# Mutating a helical minibinder against a bacterial TNase-like protein

The target, a bacterial TNase-like domain-containing protein: MYEYRATVDRIVDGDTVDFIVQLGFNISIKIRTRLAGVDTPERGHPDWGSATTLCRELLVEKALANDRNDMSVIIRTSKTGKYGRWIVHIDGVTDKLAERWPYKK

The starting binder, 86 residues long: DRRRARLRALAEEARRAGSIFANLFRSVEEAAEENRRAARFAERLLRRLATPRGRRELRRLFRPGNEEAFLRWLREIQEEVREEEQ

Structure prediction before any mutation:
């Protein structure tokens, strides 16, 4: 499992986020990611908006807590997942979202 | 300019293949203009691709499902650059 510093490019919904991921040497990539262990309501569900807002607020809160003033967070990847999406863990974000919307079998 | 042209060709090839790494080669091109480590990384990356074996390896790494291997391959090049500085 690897750790990367990343900034949010776009919040797609509560469990899907586009990141600009730093690889070192000022080299970056833009990656669509799935938040590990989280399964938020789909578009069209009445709770979609609130789940998306909570994801955004948690990411902003996390980014501000590191005092870097660059709005970055640390993401950890365990695998790229099927169909090319990275599955990522973010301390203080993915765990809190999973309390409300856990991924179930 | 040869480096720039080669990196742009790789970005195009990656985009046509549907690889999530298409934007990587543009990032490498841009970083190499301003950052000495990134320039050395770009040269080592392109040197690996100067052989038919290296080109076949890169095409394999563009395939869906090989993203972890590709990141590992990139990290190897970065480590070579860091060791060169010591």
């Amino acid at each position: 499992m690897y750790e990367y510093r990343a900034t949010v490019d776009r919040i797609v919904d509560g469990d899907t986020v586009d990141f600009i991921v730093q690889l070192g040497f000022n080299i970056s990539i833009k990656i669509r990611t799935r938040l590990a262990g989280v399964d938020t309501p789909e578009r069209g569900h009445p709770d979609w908006g609130s789940a998306t807002t909570l994801c955004r607020e948690l990411l902003v809160e996390k980014a501000l807590a590191n005092d870097r003033n660059d709005m970055s967070v640390i993401i950890r990847t365990s695998k790229t997942g099927k169909y090319g999406r990275w599955i990522v863990h973010i301390d203080g974000v993915t765990d809190k979202l999973a309390e409300r919307w856990p991924y179930k079998k | 300019d040869r480096r720039r042209a080669r990196l742009r060709a790789l970005a195009e090839e990656a985009r046509r293949a549907g690889s999530i790494f298409a934007n990587l080669f543009r990032s490498v091109e841009e970083a190499a203009e301003e950052n000495r480590r990134a320039a050395r990384f770009a040269e080592r990356l392109l040197r690996r691709l100067a052989t038919p074996r290296g080109r076949r390896e890169l095409r394999r790494l563009f395939r869906p499902g090989n993203e972890e291997a590709f990141l590992r391959w990139l990290r190897e090049i970065q480590e070579e650059v860091r060791e060169e500085e010591q």

The site centers on two target strands and the loop between them, which carries F25 and N26. The binder's helix 2 runs along target I27 to I31, helix 3 meets F25 and I27, and helix 5 reaches Y2, L23, F25 and W86. All mutations are in the binder, and each mutant is made from and compared with the running best, initially the starting design. Structures and outcomes alike are computed, and no affinity has been measured.

## 1. V28F+A31N+Q78V

Binder V28 rests on target I27 and A31 on target N26, while Q78 lies against target F25 and hydrogen-bonds to the L23 backbone. Predicted affinity for this mutant goes down, so the starting design stays.

F28 still meets I27 and N31 adds a hydrogen bond to the N26 backbone, but V78 cannot make the bond to L23. Contacts also shift elsewhere, with binder L71 leaving target L23. The lost glutamine bond may outweigh the gains, though it is not tested alone.

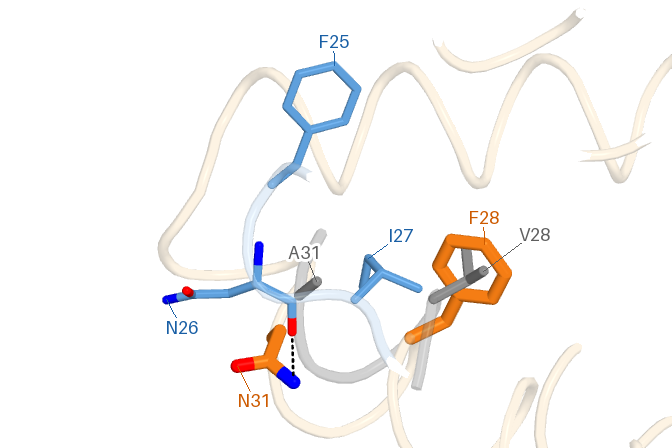
A31N and V28F near target F25, N26 and I27, with old side chains gray, new ones orange and target residues blue. In every panel, a dashed line is a polar contact in that particular model; the text follows the consensus of the predictions, so the two can differ.

## 2. N23S+E67P+E68Y

Binder N23 touches target I29 and K30 and hydrogen-bonds to the K30 backbone. On helix 5, E67 only grazes target G84 and W86, and E68 grazes S78 and K79. The modelled interaction benefits, and this mutant becomes the running best.

S23 keeps the K30 bond, and P67 settles on target T80. Y68 lies along target S78, K79 and T80, hydrogen-bonding to T77 and the K79 backbone. A ring with a polar tip suits this stretch and plausibly helps, although the three mutations share the credit.

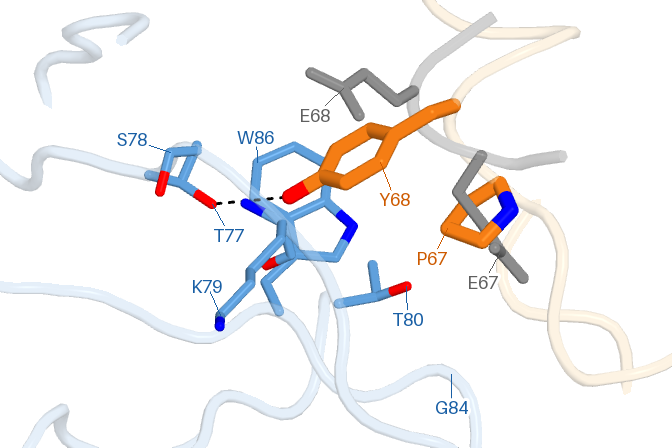
E68Y and E67P with target T77 to T80, G84 and W86.

## 3. S23P+N35S+Q78E

Binder S23 bonds to the target's K30 backbone and Q78 to its L23 backbone, while loop residue N35 brushes target F25 and N26. Given these mutations, the mutant is expected to fall far short of the running best, and it is dropped.

The binder can no longer be placed reliably. Proline has no hydroxyl and may distort helix 2, and glutamate lacks glutamine's hydrogen-bond donor, so both backbone links are probably at risk.

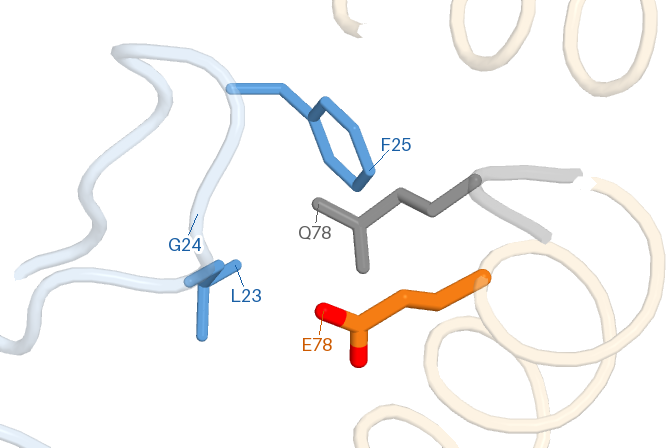
Q78E beside target L23, G24 and F25.

## 4. S23F+R37S

Binder S23 sits against target K30, and R37, on helix 3, leans on target F25. The prediction for this mutant is a large loss in affinity, and neither mutation is kept.

No dependable complex emerges. Phenylalanine cannot replace the serine's hydrogen bond and may crowd the strand, while serine at 37 is probably too short to cover F25.

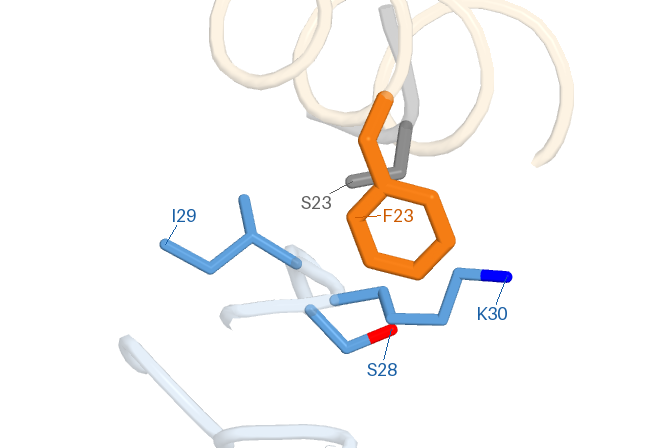
S23F beside target S28, I29 and K30.

## 5. S27Q+Y68E+Q78E

Binder S27 hydrogen-bonds to both the backbone and side chain of target S28. Y68 spans target T77 to T80, and Q78 contacts target L23 and F25. Predicted affinity drops sharply, leaving the running best unchanged.

With the binding mode uncertain, new contacts cannot be read. The mutations disturb three separate polar attachments, and a long glutamine may fit poorly where serine sits close to the strand.

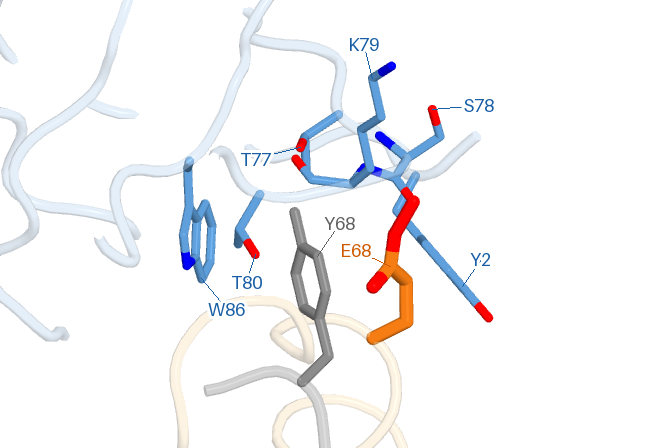
Y68E with target Y2, T77 to T80 and W86.

## 6. L24I+A31V+V81A

Binder L24 rests on target I29, A31 on target N26 and V81 on target F25. The computed interaction suffers badly, and the mutant is set aside.

These look like mild swaps, yet the docking becomes unreliable. Isoleucine and valine branch next to the backbone, which helices tend to dislike, and alanine offers F25 less surface. Either effect could contribute.

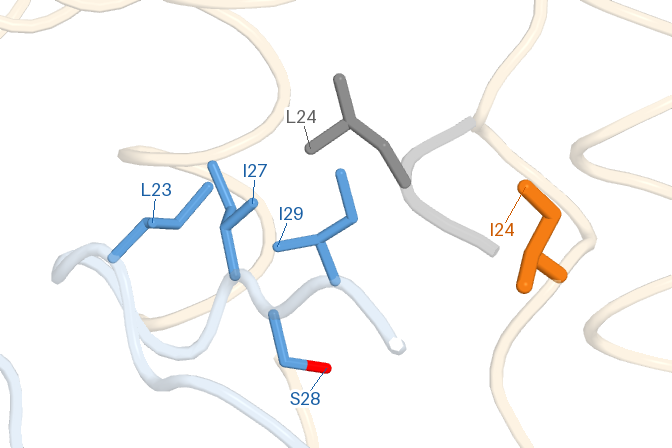
L24I, with the mutant laid onto the earlier design's pose, near target L23, I27, S28 and I29.

## 7. S23F+N35V+Y68M

Binder S23 and Y68 hydrogen-bond to the target backbone at K30 and K79, respectively, while N35 skims the target's F25 loop. This mutant is expected to bind far less well than the running best and goes no further.

Its position on the target is unresolved. All three replacements are nonpolar, and hydrophobic bulk seems a poor substitute for the hydroxyls at 23 and 68.

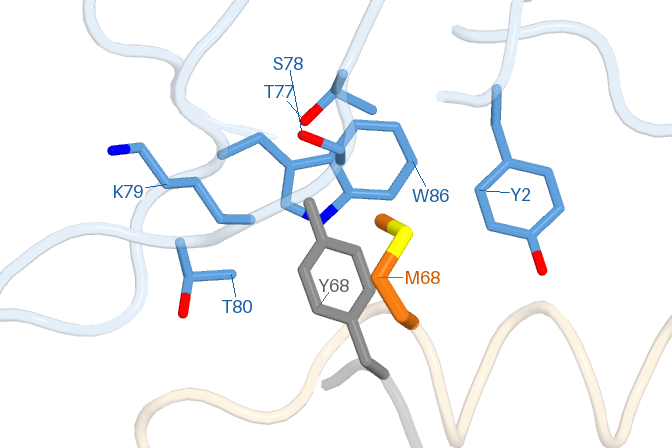
Y68M with target Y2, T77 to T80 and W86.

## 8. A38L+L74Y

Both binder residues lie just short of firm contact, A38 near target F25 and I27, and L74 near target L23. The calculation gives a large loss in affinity, so the running best stands.

There is no trustworthy pose, and the faint original contacts do not explain why. Perhaps the larger side chains find no room and push the binder's helices apart.

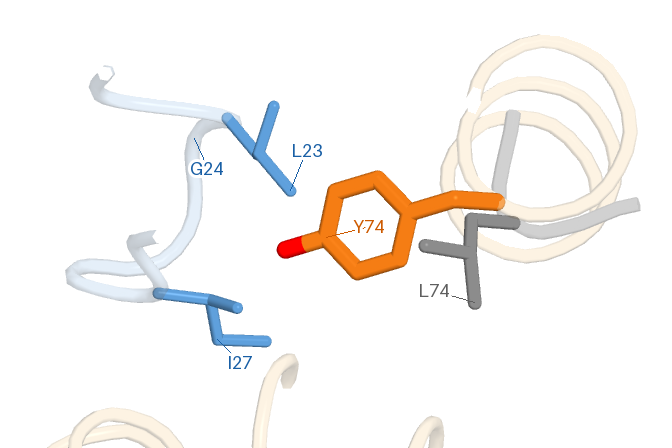
L74Y, with the mutant laid onto the earlier design's pose, near target L23, G24 and I27.

## 9. F41Q+Q78M

Binder F41 covers target F25 and I27, and Q78 combines contact with F25 and a bond to the target's L23 backbone. Predicted affinity falls steeply, and the pair is discarded.

The model finds no convincing placement. The likely problem is mismatched chemistry: a polar amide now faces hydrophobic side chains, while methionine cannot supply the backbone hydrogen bond.

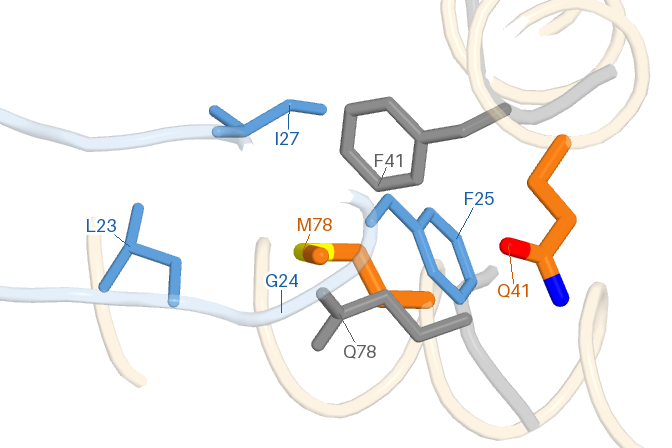
Q78M and F41Q around target L23, G24, F25 and I27.

## 10. S27Y+A38L+F41L

Binder S27 bonds to target S28, while A38 lightly and F41 firmly contact target F25 and I27. The predicted interaction suffers greatly, and nothing is carried forward.

The complex is too uncertain to inspect. Tyrosine has a hydroxyl, but probably holds it too far out to mimic serine. The leucines may also spoil the fit around F25 despite being hydrophobic.

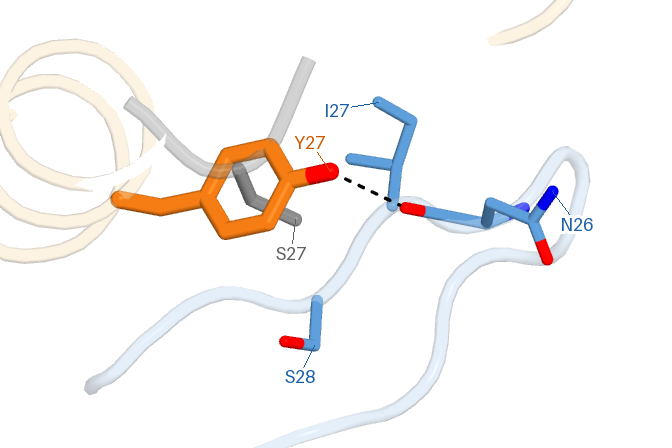
S27Y beside target N26, I27 and S28.

## 11. L24M+G65A+R75L

Binder L24 lies on target I29 and R75 on target Y2, while G65, in a loop, makes no lasting target contact. The mutant is expected to trail the running best by a wide margin and is not retained.

No clear binding mode survives. Methionine may fit I29 less snugly, leucine shortens the reach toward Y2, and alanine could strain a turn that needs glycine. These possibilities cannot be separated.

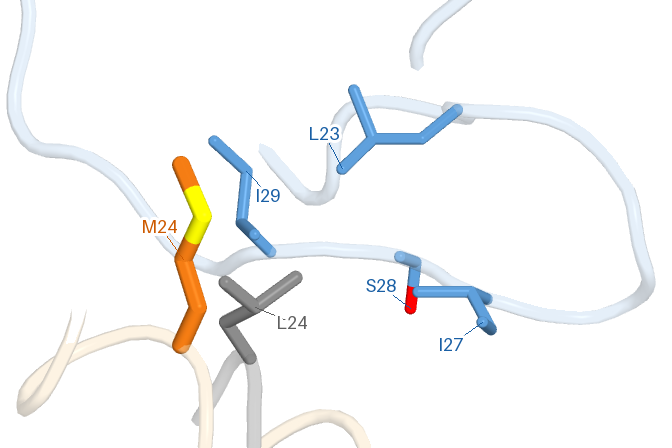
L24M near target L23, I27, S28 and I29.

## 12. Y68E+L71E+R75D

Along the binder's helix 5, Y68 meets target T77 to T80, L71 meets W86 and R75 meets Y2. The computed result is a large loss in affinity, and the running best is unchanged.

The binder has no well-defined seat. Carboxylates are costly to take out of water, and this row of them probably suits the target's aromatic rings poorly.

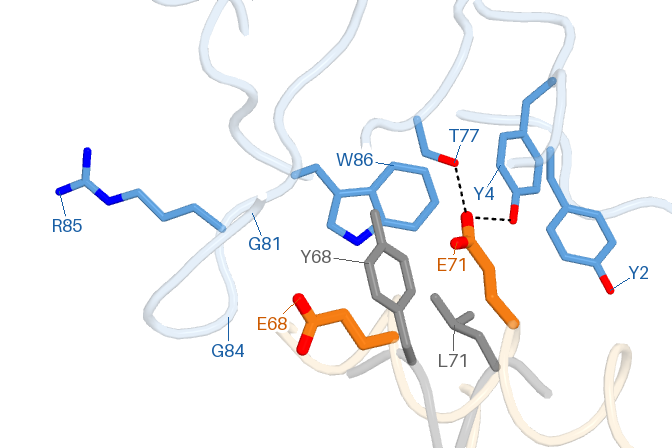
Y68E and L71E near target Y2, Y4, T77, G84 and W86.

## 13. I20P+N35S+E83R

Binder I20 touches target I29 and I31, N35 brushes target F25 and N26, and E83 has no steady partner on the target. Predicted affinity goes up, and all three mutations enter the running best.

P20 retains only the I31 contact, and neither S35 nor R83 holds on to the target, so the contacts do not explain the gain. Proline might steady the beginning of helix 2. The tolerance of N35S here suggests that S23P or Q78E caused the trouble in mutant 3.

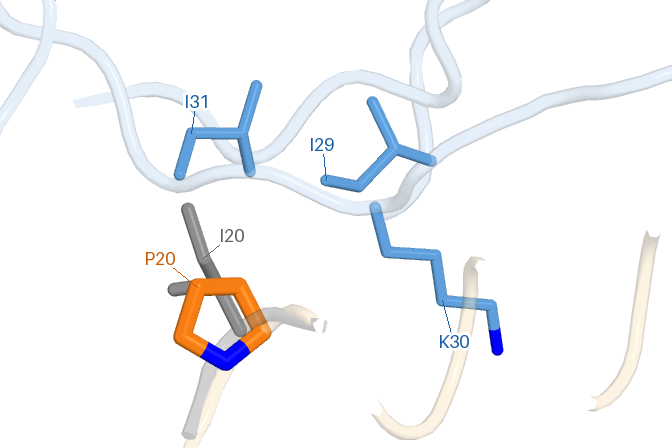
I20P beside target I29, K30 and I31.

## 14. L71M+V81R

In the running best, binder L71 rests on target Y4 and W86, and V81 on target F25. The modelled interaction suffers heavily, and both mutations are dropped.

M71 keeps its partners and adds target L23, and binder Y68 gains a bond to the target's S78 backbone. R81 still touches F25, but binder R82 loses contact with that ring. A long, charged side chain at 81 may disturb the packing there, though methionine could also be responsible.

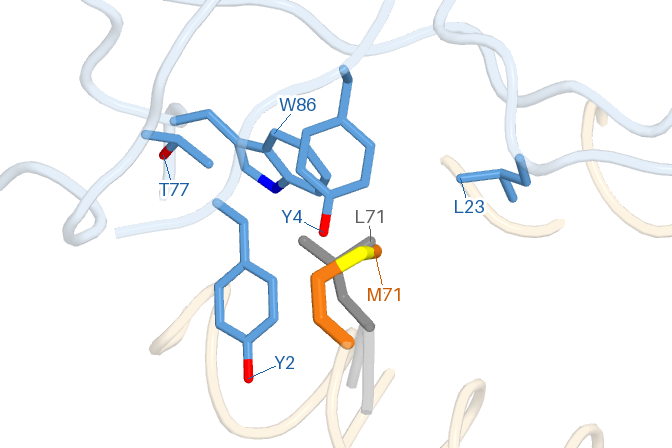
L71M among target Y2, Y4, L23, T77 and W86.

## 15. F70W+L71F

Binder F70 has no persistent target contact, and its neighbor L71 meets target Y4 and W86. This mutant is expected to fall short of the running best, which stays in place.

W70 remains off the target. F71 additionally reaches target L23 and I29, and binder R75 gains a hydrogen bond to target Y2. The added contacts do not account for a loss; the larger rings may strain the fit or the binder's own core.

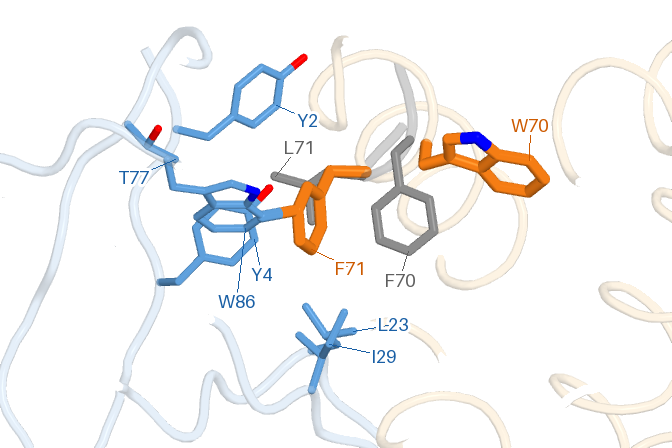
L71F and F70W near target Y2, Y4, L23, I29, T77 and W86.

## 16. S23W+S27E+L71E

Binder S23 and S27 bond to the target backbone at K30 and S28, and L71 contacts target Y4 and W86. The prediction is a large loss in affinity, and the mutant is abandoned.

No credible arrangement is found. As with the other replacements of these serines, bulk may keep helix 2 off the strand, while E71 puts a charge against aromatic rings.

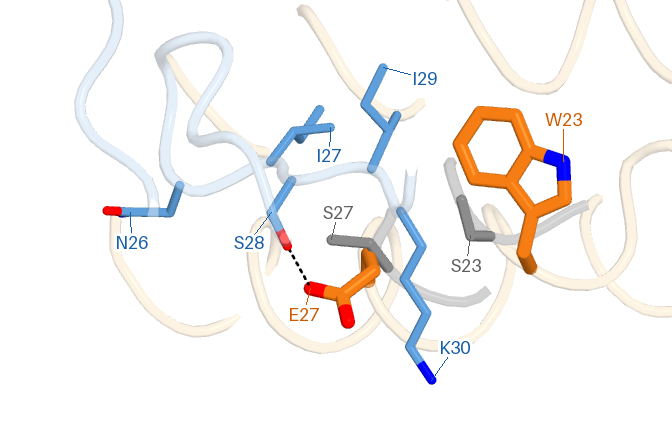
S23W and S27E along target N26 to K30.

## 17. A38F+F62W+Q78Y

Binder A38 grazes target F25, F62 on helix 4 has no stable target contact, and Q78 engages target L23 and F25. Predicted affinity goes far down, so the running best holds.

The pose is unreliable. Two new rings could overcrowd F25, and tyrosine is unlikely to reproduce glutamine's backbone bond. W62 might also disturb the binder's fold.

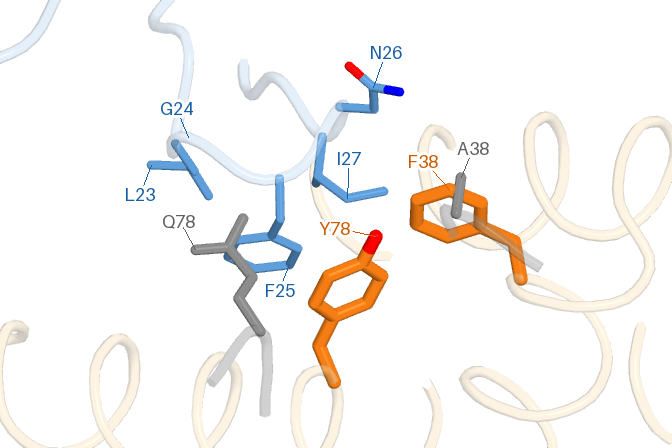
A38F and Q78Y around target L23 to I27.

## 18. P64L+E79R

Binder P64, on helix 4, just brushes target G84, and E79, on helix 5, makes no steady target contact. The predicted interaction benefits, and both mutations are kept.

Neither L64 nor R79 settles on the target, so direct contacts offer no explanation. A change in overall charge, or in how helix 5 is presented, is possible.

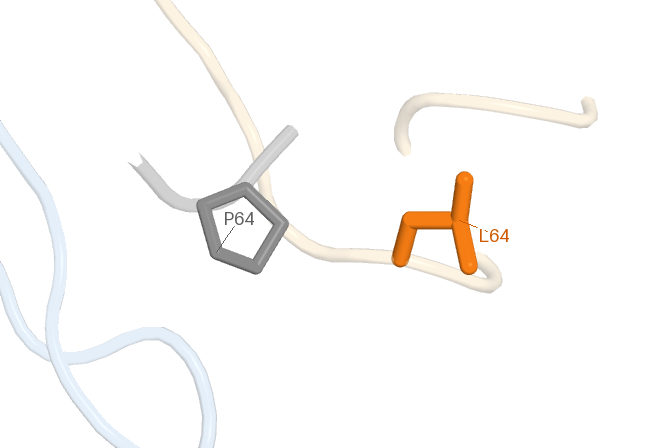
P64L, with the old binder laid onto the new pose and no target residue close enough to draw.

## What this target wants from a binder

The best design carries I20P+N23S+N35S+P64L+E67P+E68Y+E79R+E83R. It has a confidently modelled interface and is predicted to bind far better than the starting design.

Its sequence: DRRRARLRALAEEARRAGSPFASLFRSVEEAAEESRRAARFAERLLRRLATPRGRRELRRLFRLGNPYAFLRWLREIQREVRREEQ

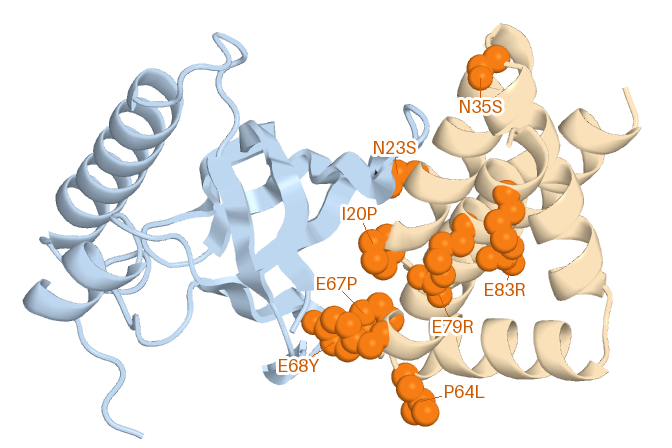
The whole final complex, with the target pale blue, the binder pale orange and side chains that differ from the start as orange spheres.

The predictions favor a binder that covers the target's hydrophobic side chains while hydrogen-bonding to its exposed backbone. Every mutant combines mutations, so preferences at single positions remain inferences.

On helix 2, the favored arrangement has small polar residues at 23 and 27, here serines bonded to the backbone of target K30 and S28. Around them, nonpolar P20, F21, L24 and V28 cover target I31, I29 and I27. Target F25 is enclosed by binder R37, F41, Q78, V81 and R82, with an aromatic ring favored at 41, a compact hydrophobe at 81 and glutamine at 78 to bond to the target's L23 backbone.

Further along the site, binder P67 meets target T80 and W86, and Y68 lays its ring along target T77 to T80 while supplying hydrogen bonds. Leucine is favored at 71, against target L23 and W86, and arginine at 75, against target Y2.

The predictions argue against bulky residues at 23, 27 and 38, acidic ones at 68, 71, 75 and 78, and giving up side chains that bond to the target backbone. Extra contacts alone do not ensure better predicted binding, and mutations at the rim or away from the interface can accompany a gain.